The target is a LytTr DNA-binding domain-containing protein from Spirosomataceae, possibly just one domain of it: MTRTKYPESKEILCLQADVNYTIFHLIGGRKMISSSTLKRYVESPNFKSFLQINRGTLVNPNYIRKVISIGNQKHIILNNGQEVLVSRRRLTVLDNLKN

The starting binder is a 126-residue nanobody: QVQLQESGGGLVQAGGSLRLSCAASERTSSIYTMGWFRQGPGKEREFAAAIFRRGGSTYYADSVKGRFTISRDNDKNTVYLQMNSLKPDDTAVYYCAAVRSDFIVIVGYYLDADYWGQGTQVTVSS

This is the structural model for those sequences.
Amino acid sequence: MTRTKYPESKEILCLQADVNYTIFHLIGGRKMISSSTLKRYVESPNFKSFLQINRGTLVNPNYIRKVISIGNQKHIILNNGQEVLVSRRRLTVLDNLKN
Amino acid sequence: QVQLQESGGGLVQAGGSLRLSCAASERTSSIYTMGWFRQGPGKEREFAAAIFRRGGSTYYADSVKGRFTISRDNDKNTVYLQMNSLKPDDTAVYYCAAVRSDFIVIVGYYLDADYWGQGTQVTVSS
Repeated sequence: MTRTKYPESKEILCLQADVNYTIFHLIGGRKMISSSTLKRYVESPNFKSFLQINRGTLVNPNYIRKVISIGNQKHIILNNGQEVLVSRRRLTVLDNLKN
Repeated sequence: QVQLQESGGGLVQAGGSLRLSCAASERTSSIYTMGWFRQGPGKEREFAAAIFRRGGSTYYADSVKGRFTISRDNDKNTVYLQMNSLKPDDTAVYYCAAVRSDFIVIVGYYLDADYWGQGTQVTVSS
């Protein structure tokens, strides 16, 4: 059996752009890097359940621990403790969150 | 299957340079992303550098960026790691890895590589 091209979505907390690369933040503190840009994954059917909360970050809503407000800005906190700013243009993506 | 053999390790003074080679028994270009990992004394194996299977594209750990350069010679099925400005903290066994993927692990669990070399020791003295 060949190794998979992508980790399973249940293993992925978020995808983060790094210039022309995409960093996959996985459960257990693991990280993988892809030579593809974030745009490829934003456009992929495999990630349609993920939320793009800013230009550089695509999050798995199943790993959002909480949403906090700091002044007029919203931040998400992922289960691994990462804090990510929700861009002003994308605040409405939070309206679709499910428990 | 693919056998990987590292060479070029040795003892070098801090500030010096070494070039590691990883010879593959079969063609790896366009099939395998190739990576260098290292394991220092009492430490876990960690990512150092990768060259993705689509050629040309490279990625480096922050600790080596600017000092190390990974390259590939497709005619010789060989991957190189040019290590400049070496520091004592670079002392480690360096392992070559081949991964049949556009992905490579950079932090954490390293069992995803399809093939590993035997390792070559690099020792950097002060």

The site spanned the target's N-terminal loop, the strand residues D18, Y21 and F24, and the stretch from G29 to S35, with R40 on a nearby helix. The nanobody's CDR3 paired with that stretch through backbone hydrogen bonds from I104, I106 and V107, while its F103 lay against the target's Y6, F24, M32 and S34. From CDR2, F52, T58 and Y59 gathered around the target's Y21.

Numbering runs sequentially along each chain, with no antibody scheme. All structures and binding outcomes here are predictions, untested by experiment. Each mutant was compared with the parent sequence, meaning the best design up to that point.

F52Y/R54K/Y59I/F103L was predicted to be detrimental to binding. The mutant could not be placed reliably on the target. Binder positions 52, 59 and 103 had all been in contact, and Y59 had hydrogen-bonded to the target's D18, so no single mutation could be blamed.

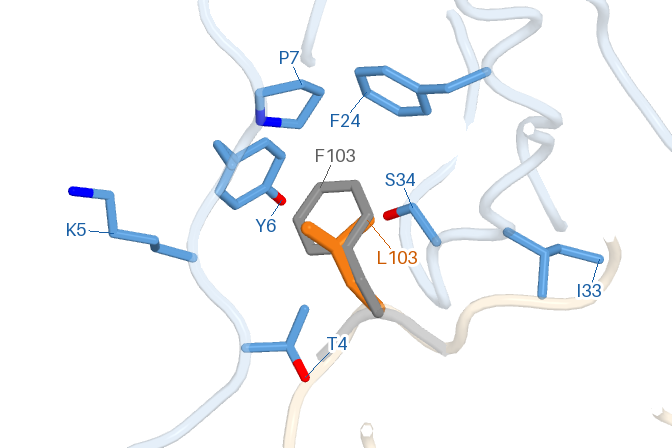
F103L near the target's Y6, F24 and S34, with the old side chain in gray, the new one in orange and target residues in blue. Only one of the repeated predictions is pictured each time, with dashes for its possible hydrogen bonds; the text counts only contacts that most of the models share.

The F52W/L111V mutant underperformed the parent sequence in predicted binding, and its position was also uncertain. The binder's L111 had no lasting contact, whereas F52 rested on the target's Y21, I33, S34 and S35. Tryptophan may have been too bulky there, though it was not tested alone.

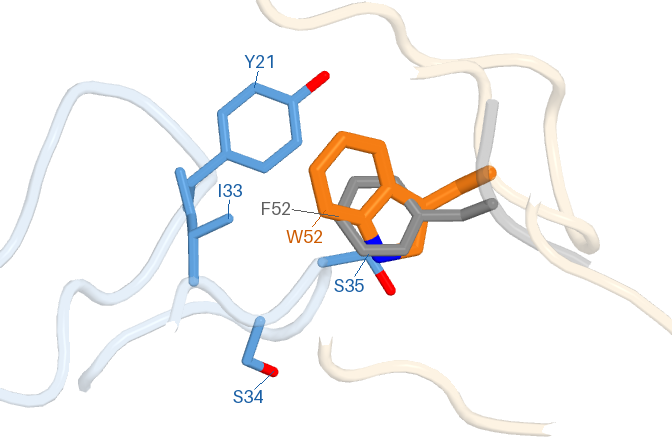
F52W beside the target's Y21, I33, S34 and S35.

With I104L, the modelled association seemed to hold. Both residues hydrogen-bonded to the target's I33 backbone to backbone, an interaction that a similar side chain can easily preserve. The parent sequence was kept.

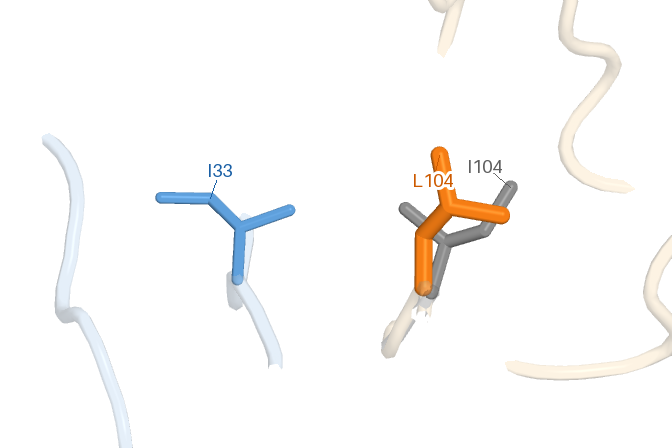
I104L beside the target's I33.

With F103L alone, predicted affinity rose. Leucine touched the same target residues as phenylalanine: Y6, F24, M32 and S34. The binder's D102 gained a salt bridge to the target's R40 and its I106 reached M32, although its F52 left I33. A smaller, still hydrophobic side chain may have let the loop settle better. This became the parent sequence.

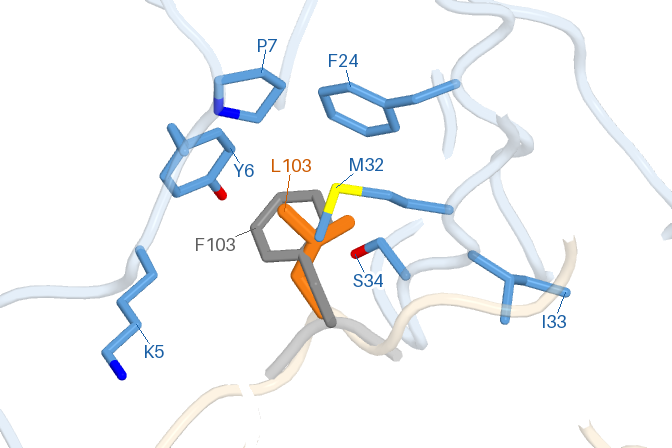
F103L among the target's Y6, F24, M32 and S34.

L103Q likely made a looser binder, according to the prediction. Glutamine lost the target's F24, and the newly gained contacts of the binder's D102 and I106 disappeared. A polar amide probably suits this largely oily patch poorly.

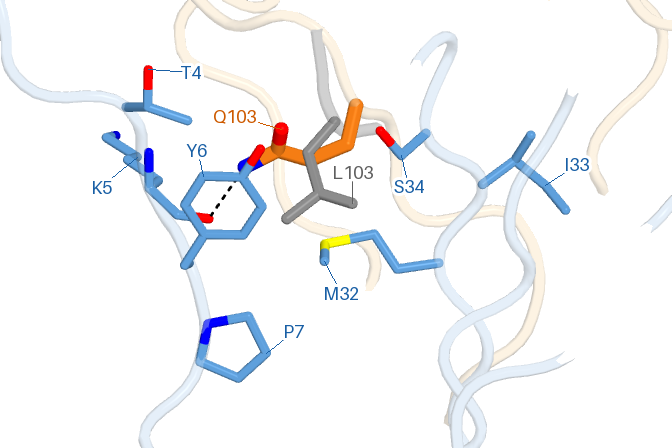
L103Q near the target's Y6, M32 and S34.

For R100F/G108K, predicted binding moved sharply downward, leaving no dependable model of the complex. The binder's R100 had only grazed the target's M1 and R3, and G108 its R30. Such light contacts do not explain the loss, though lysine near R30 could bring charge repulsion.

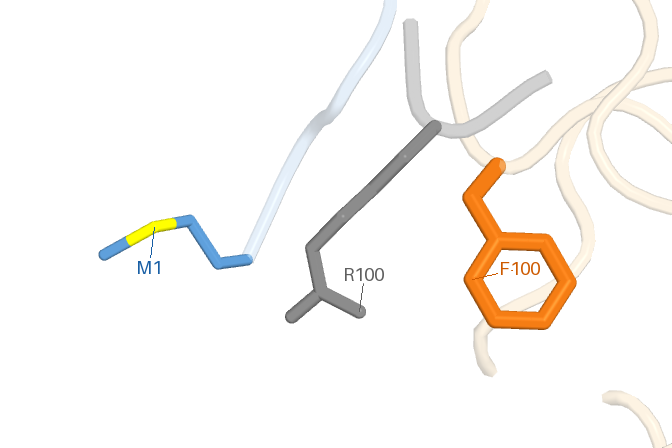
R100F near the target's M1.

Y59F/D112W was neutral for predicted binding and was not kept. Phenylalanine stayed against the target's Y21 and I33 but lacked the hydroxyl to bond with D18, while tryptophan made new contacts with the target's K5 and M32. The changes may have cancelled, or neither mattered much.

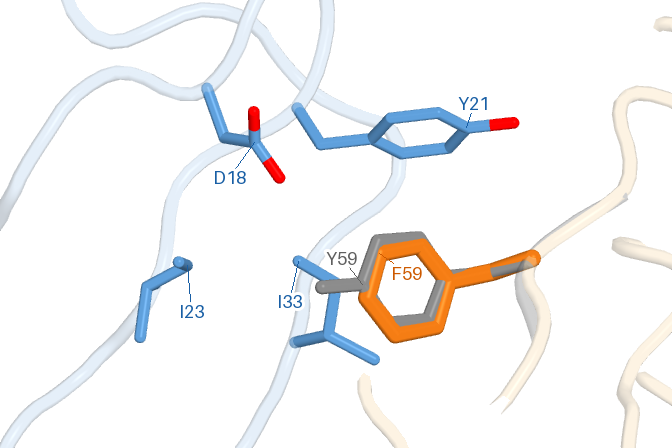
Y59F beside the target's D18, Y21 and I33.

R100V/D102Q/L103D/I104F fell far short of the parent sequence in modelled binding. No convincing complex emerged. The mutations removed the binder's charge that paired with the target's R40 and put a carboxylate where leucine had met Y6, F24 and M32. Either could be costly, but their effects were not separated.

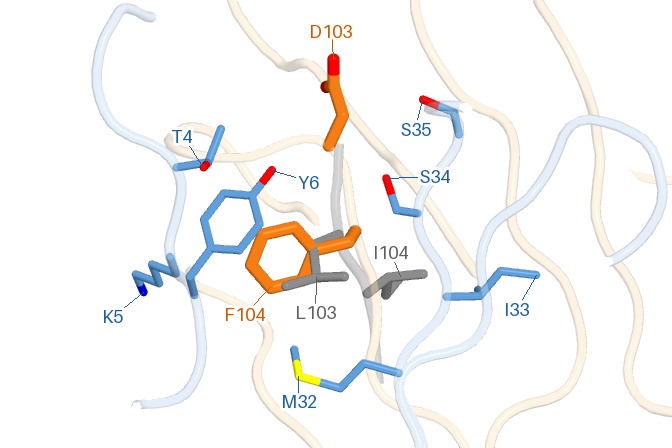
L103D and I104F near the target's Y6, M32, I33 and S34, with the mutant overlaid on the parent's pose.

With V105Q/Y109P, the predicted association seemed to improve. Glutamine lay on the target's M32 as valine had, proline brushed the target's G28 and R30 where tyrosine had no stable contact, and the binder's F52 returned to I33. Proline may have stiffened the loop usefully, but the credit belonged to the pair, and both entered the parent sequence.

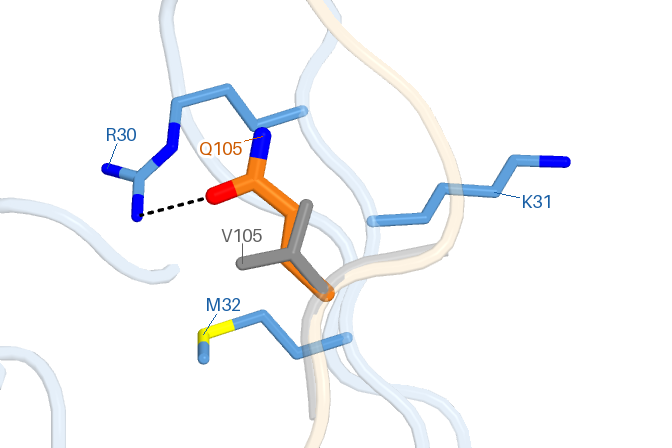
V105Q beside the target's R30, K31 and M32.

With R100D, computed affinity stayed about where it was. A glancing contact with the target's T2 gave way to equally faint ones with T4 and K5, and the binder's F52 slipped off I33. Reversing this charge did little by itself, and the mutant was set aside.

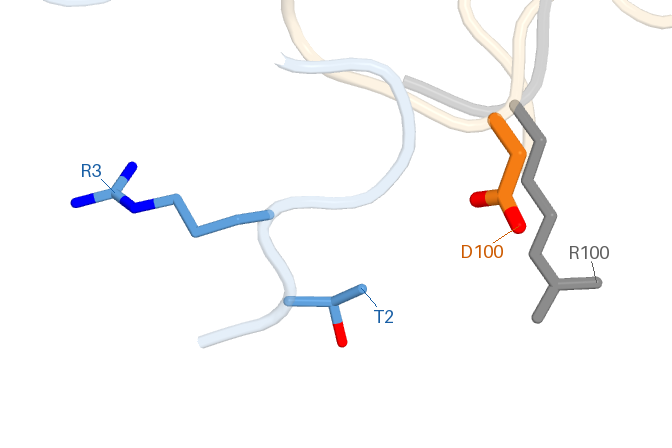
R100D near the target's T2 and R3.

I31T/G55R/R100D/Y110D likely made a tighter binder, as modelled. Binder positions 31, 55 and 110 had no consistent target contact before or after, and D100 only skimmed the target's T4. The contacts do not explain the gain, although added negative charge in CDR3 might complement this lysine- and arginine-rich site. All four mutations joined the parent sequence.

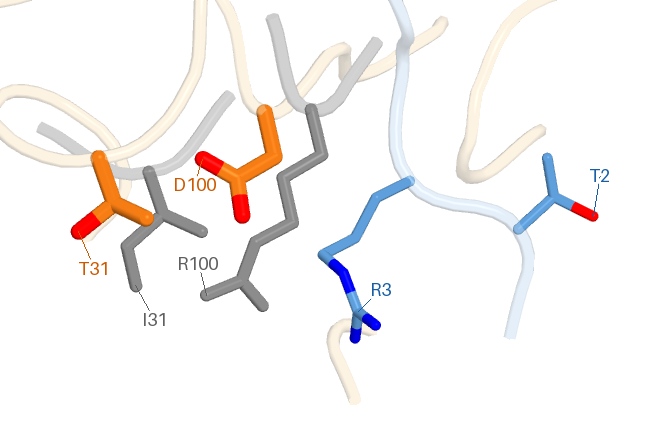
R100D and I31T, with the target's T2 and R3.

T33N/R54K shifted predicted binding in neither direction and was not adopted. Neither binder position engaged the target, before or after. The binder's F52 lost the target's S34, and its D102 lost a backbone bond to S35, at no evident cost.

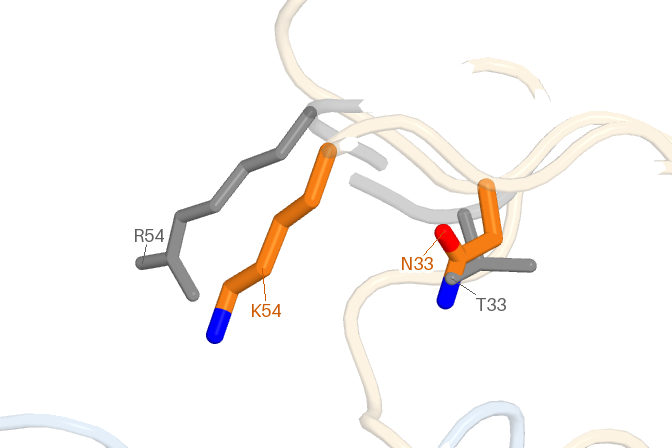
R54K and T33N, with no target residue close enough to show.

V99L/D100Y/L103K/Y115E was predicted to be highly detrimental. Binder position 99 lost the target's T4 and position 115 lost M1, while Y100 still only grazed T4. Lysine at 103 gave up the target's F24 and I33, and the binder's I106 left M32. A charge in the hydrophobic patch was a plausible cause, but so was the weakened hold on the N-terminal loop.

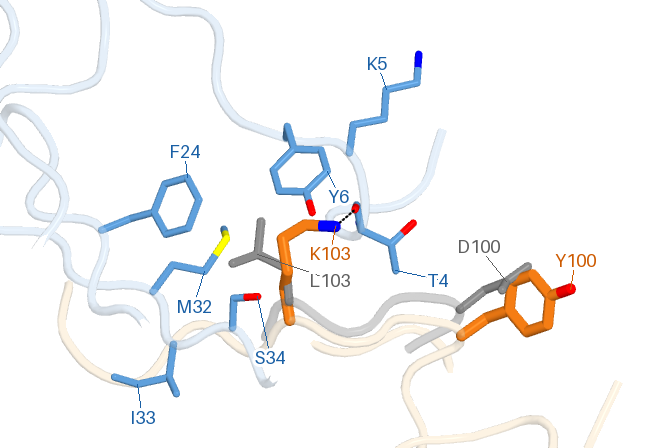
L103K and D100Y near the target's T4, Y6, F24 and M32.

The T33N mutant paralleled the parent sequence in predicted binding and was not kept. The mutated residue stayed clear of the target. Elsewhere, the binder's S101 gained a hydrogen bond to the target's T4 backbone, and its D102 bonded to Y6 and formed a salt bridge with R40. These extra polar contacts brought no apparent benefit.

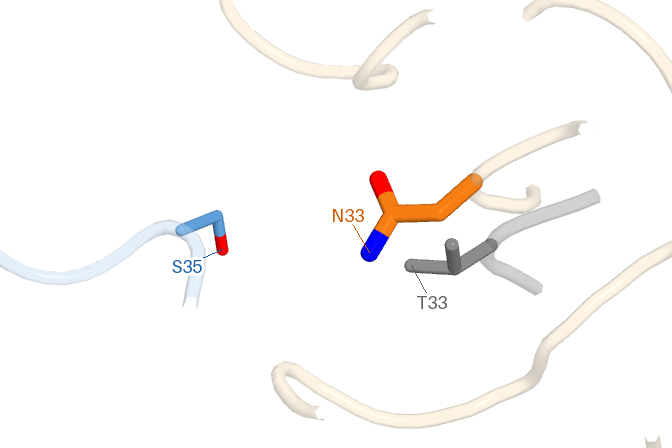
The binder's T33N, with the target's S35.

With the reversion L103F, the modelled association seemed to deteriorate. Phenylalanine kept the target's Y6, F24, M32 and S34 and reached P7 and Y41, but lost I33. Leucine had now been favored in two different backgrounds, suggesting that fit mattered more here than reach.

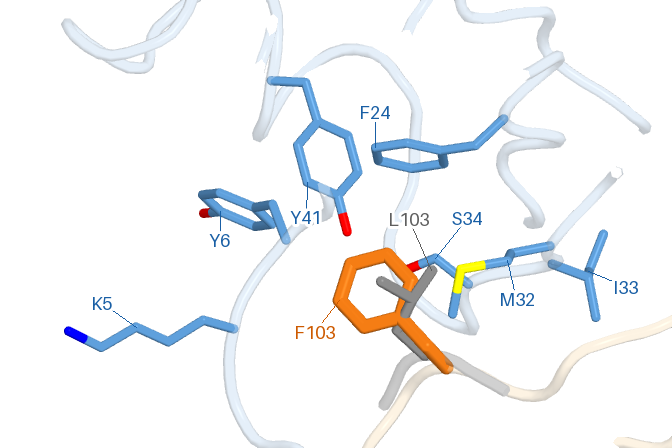
L103F among the target's Y6, F24, M32, S34 and Y41.

With Y59P/I106R, predicted affinity fell steeply, and the binder had no trustworthy placement. Proline removed the ring that had rested on the target's Y21 and I33 and may have distorted the binder's backbone. Arginine replaced a hydrophobic contact with the target's K31, M32 and I33, bringing positive charge next to a lysine. Either mutation could have been responsible.

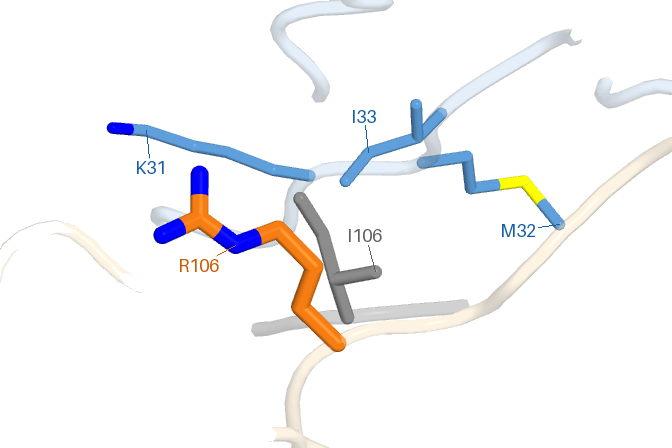
I106R beside the target's K31, M32 and I33.

F52T/I106L/D114W/Y115I was expected to make a much looser binder. Again the complex could not be modelled with confidence. The binder's F52 and I106 had flanked the target's I33, its D114 had touched R3 and bonded to the T4 backbone, and its Y115 had covered M1. With so much of the interface altered, even the conservative I106L could not be judged separately.

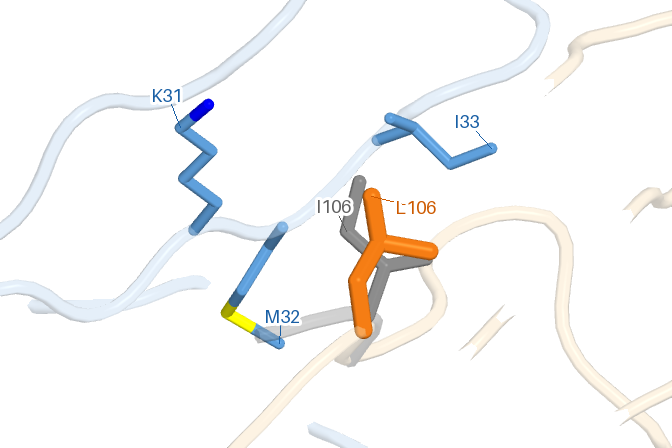
I106L beside the target's K31, M32 and I33.

For Y59R/V99L/G108L/D114F, predicted binding went strongly downward. R59 formed a salt bridge with the target's D18 while keeping Y21 and I33, L108 settled on the target's G29 and R30, and the binder's D102 gained a backbone bond to T4. However, L99 and F114 lost hold of the target's N-terminal loop, and the binder's I106 left M32. Those losses may have outweighed the new contacts.

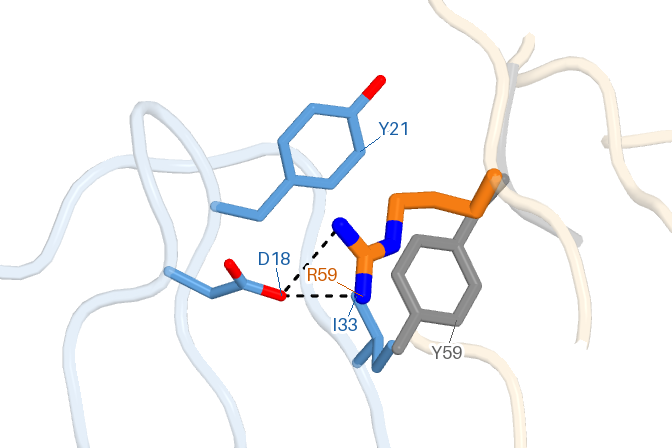
Y59R beside the target's D18, Y21 and I33.

The best design overall carried I31T/G55R/R100D/F103L/V105Q/Y109P/Y110D, and was predicted to bind far better than the starting nanobody, with a confidently modelled interface: QVQLQESGGGLVQAGGSLRLSCAASERTSSTYTMGWFRQGPGKEREFAAAIFRRRGSTYYADSVKGRFTISRDNDKNTVYLQMNSLKPDDTAVYYCAAVDSDLIQIVGPDLDADYWGQGTQVTVSS

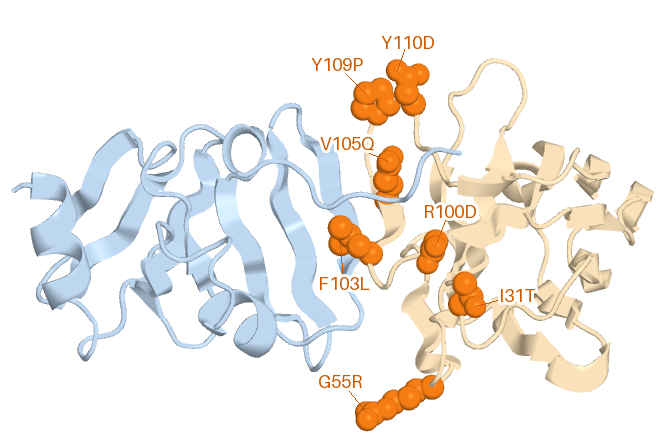
The final complex, with the target in pale blue, the binder in pale orange and side chains that differ from the start as orange spheres.

For this target, the predictions favor a CDR3 that pairs with the backbone of the target's K31, I33 and S35, here through binder residues 102, 104, 106 and 107. The clearest side-chain preference was at binder position 103, facing the target's Y6, F24 and M32. Leucine did better than phenylalanine or glutamine, and charged residues appeared only in much poorer mutants. Position 104 accepted leucine or isoleucine, and the best design paired glutamine at 105 with proline at 109.

Less directly, the predictions favor aromatic rings at binder positions 52 and 59 against the target's Y21 and I33, a hydrophobic I106 on K31 through I33, and V99, D114 and Y115 along the target's N-terminal loop. That evidence came from combined mutations, so these residues are best kept without assuming each is essential. The changes to avoid are polar or charged side chains at 103, replacing several contact residues at once, and giving up established packing for a new salt bridge.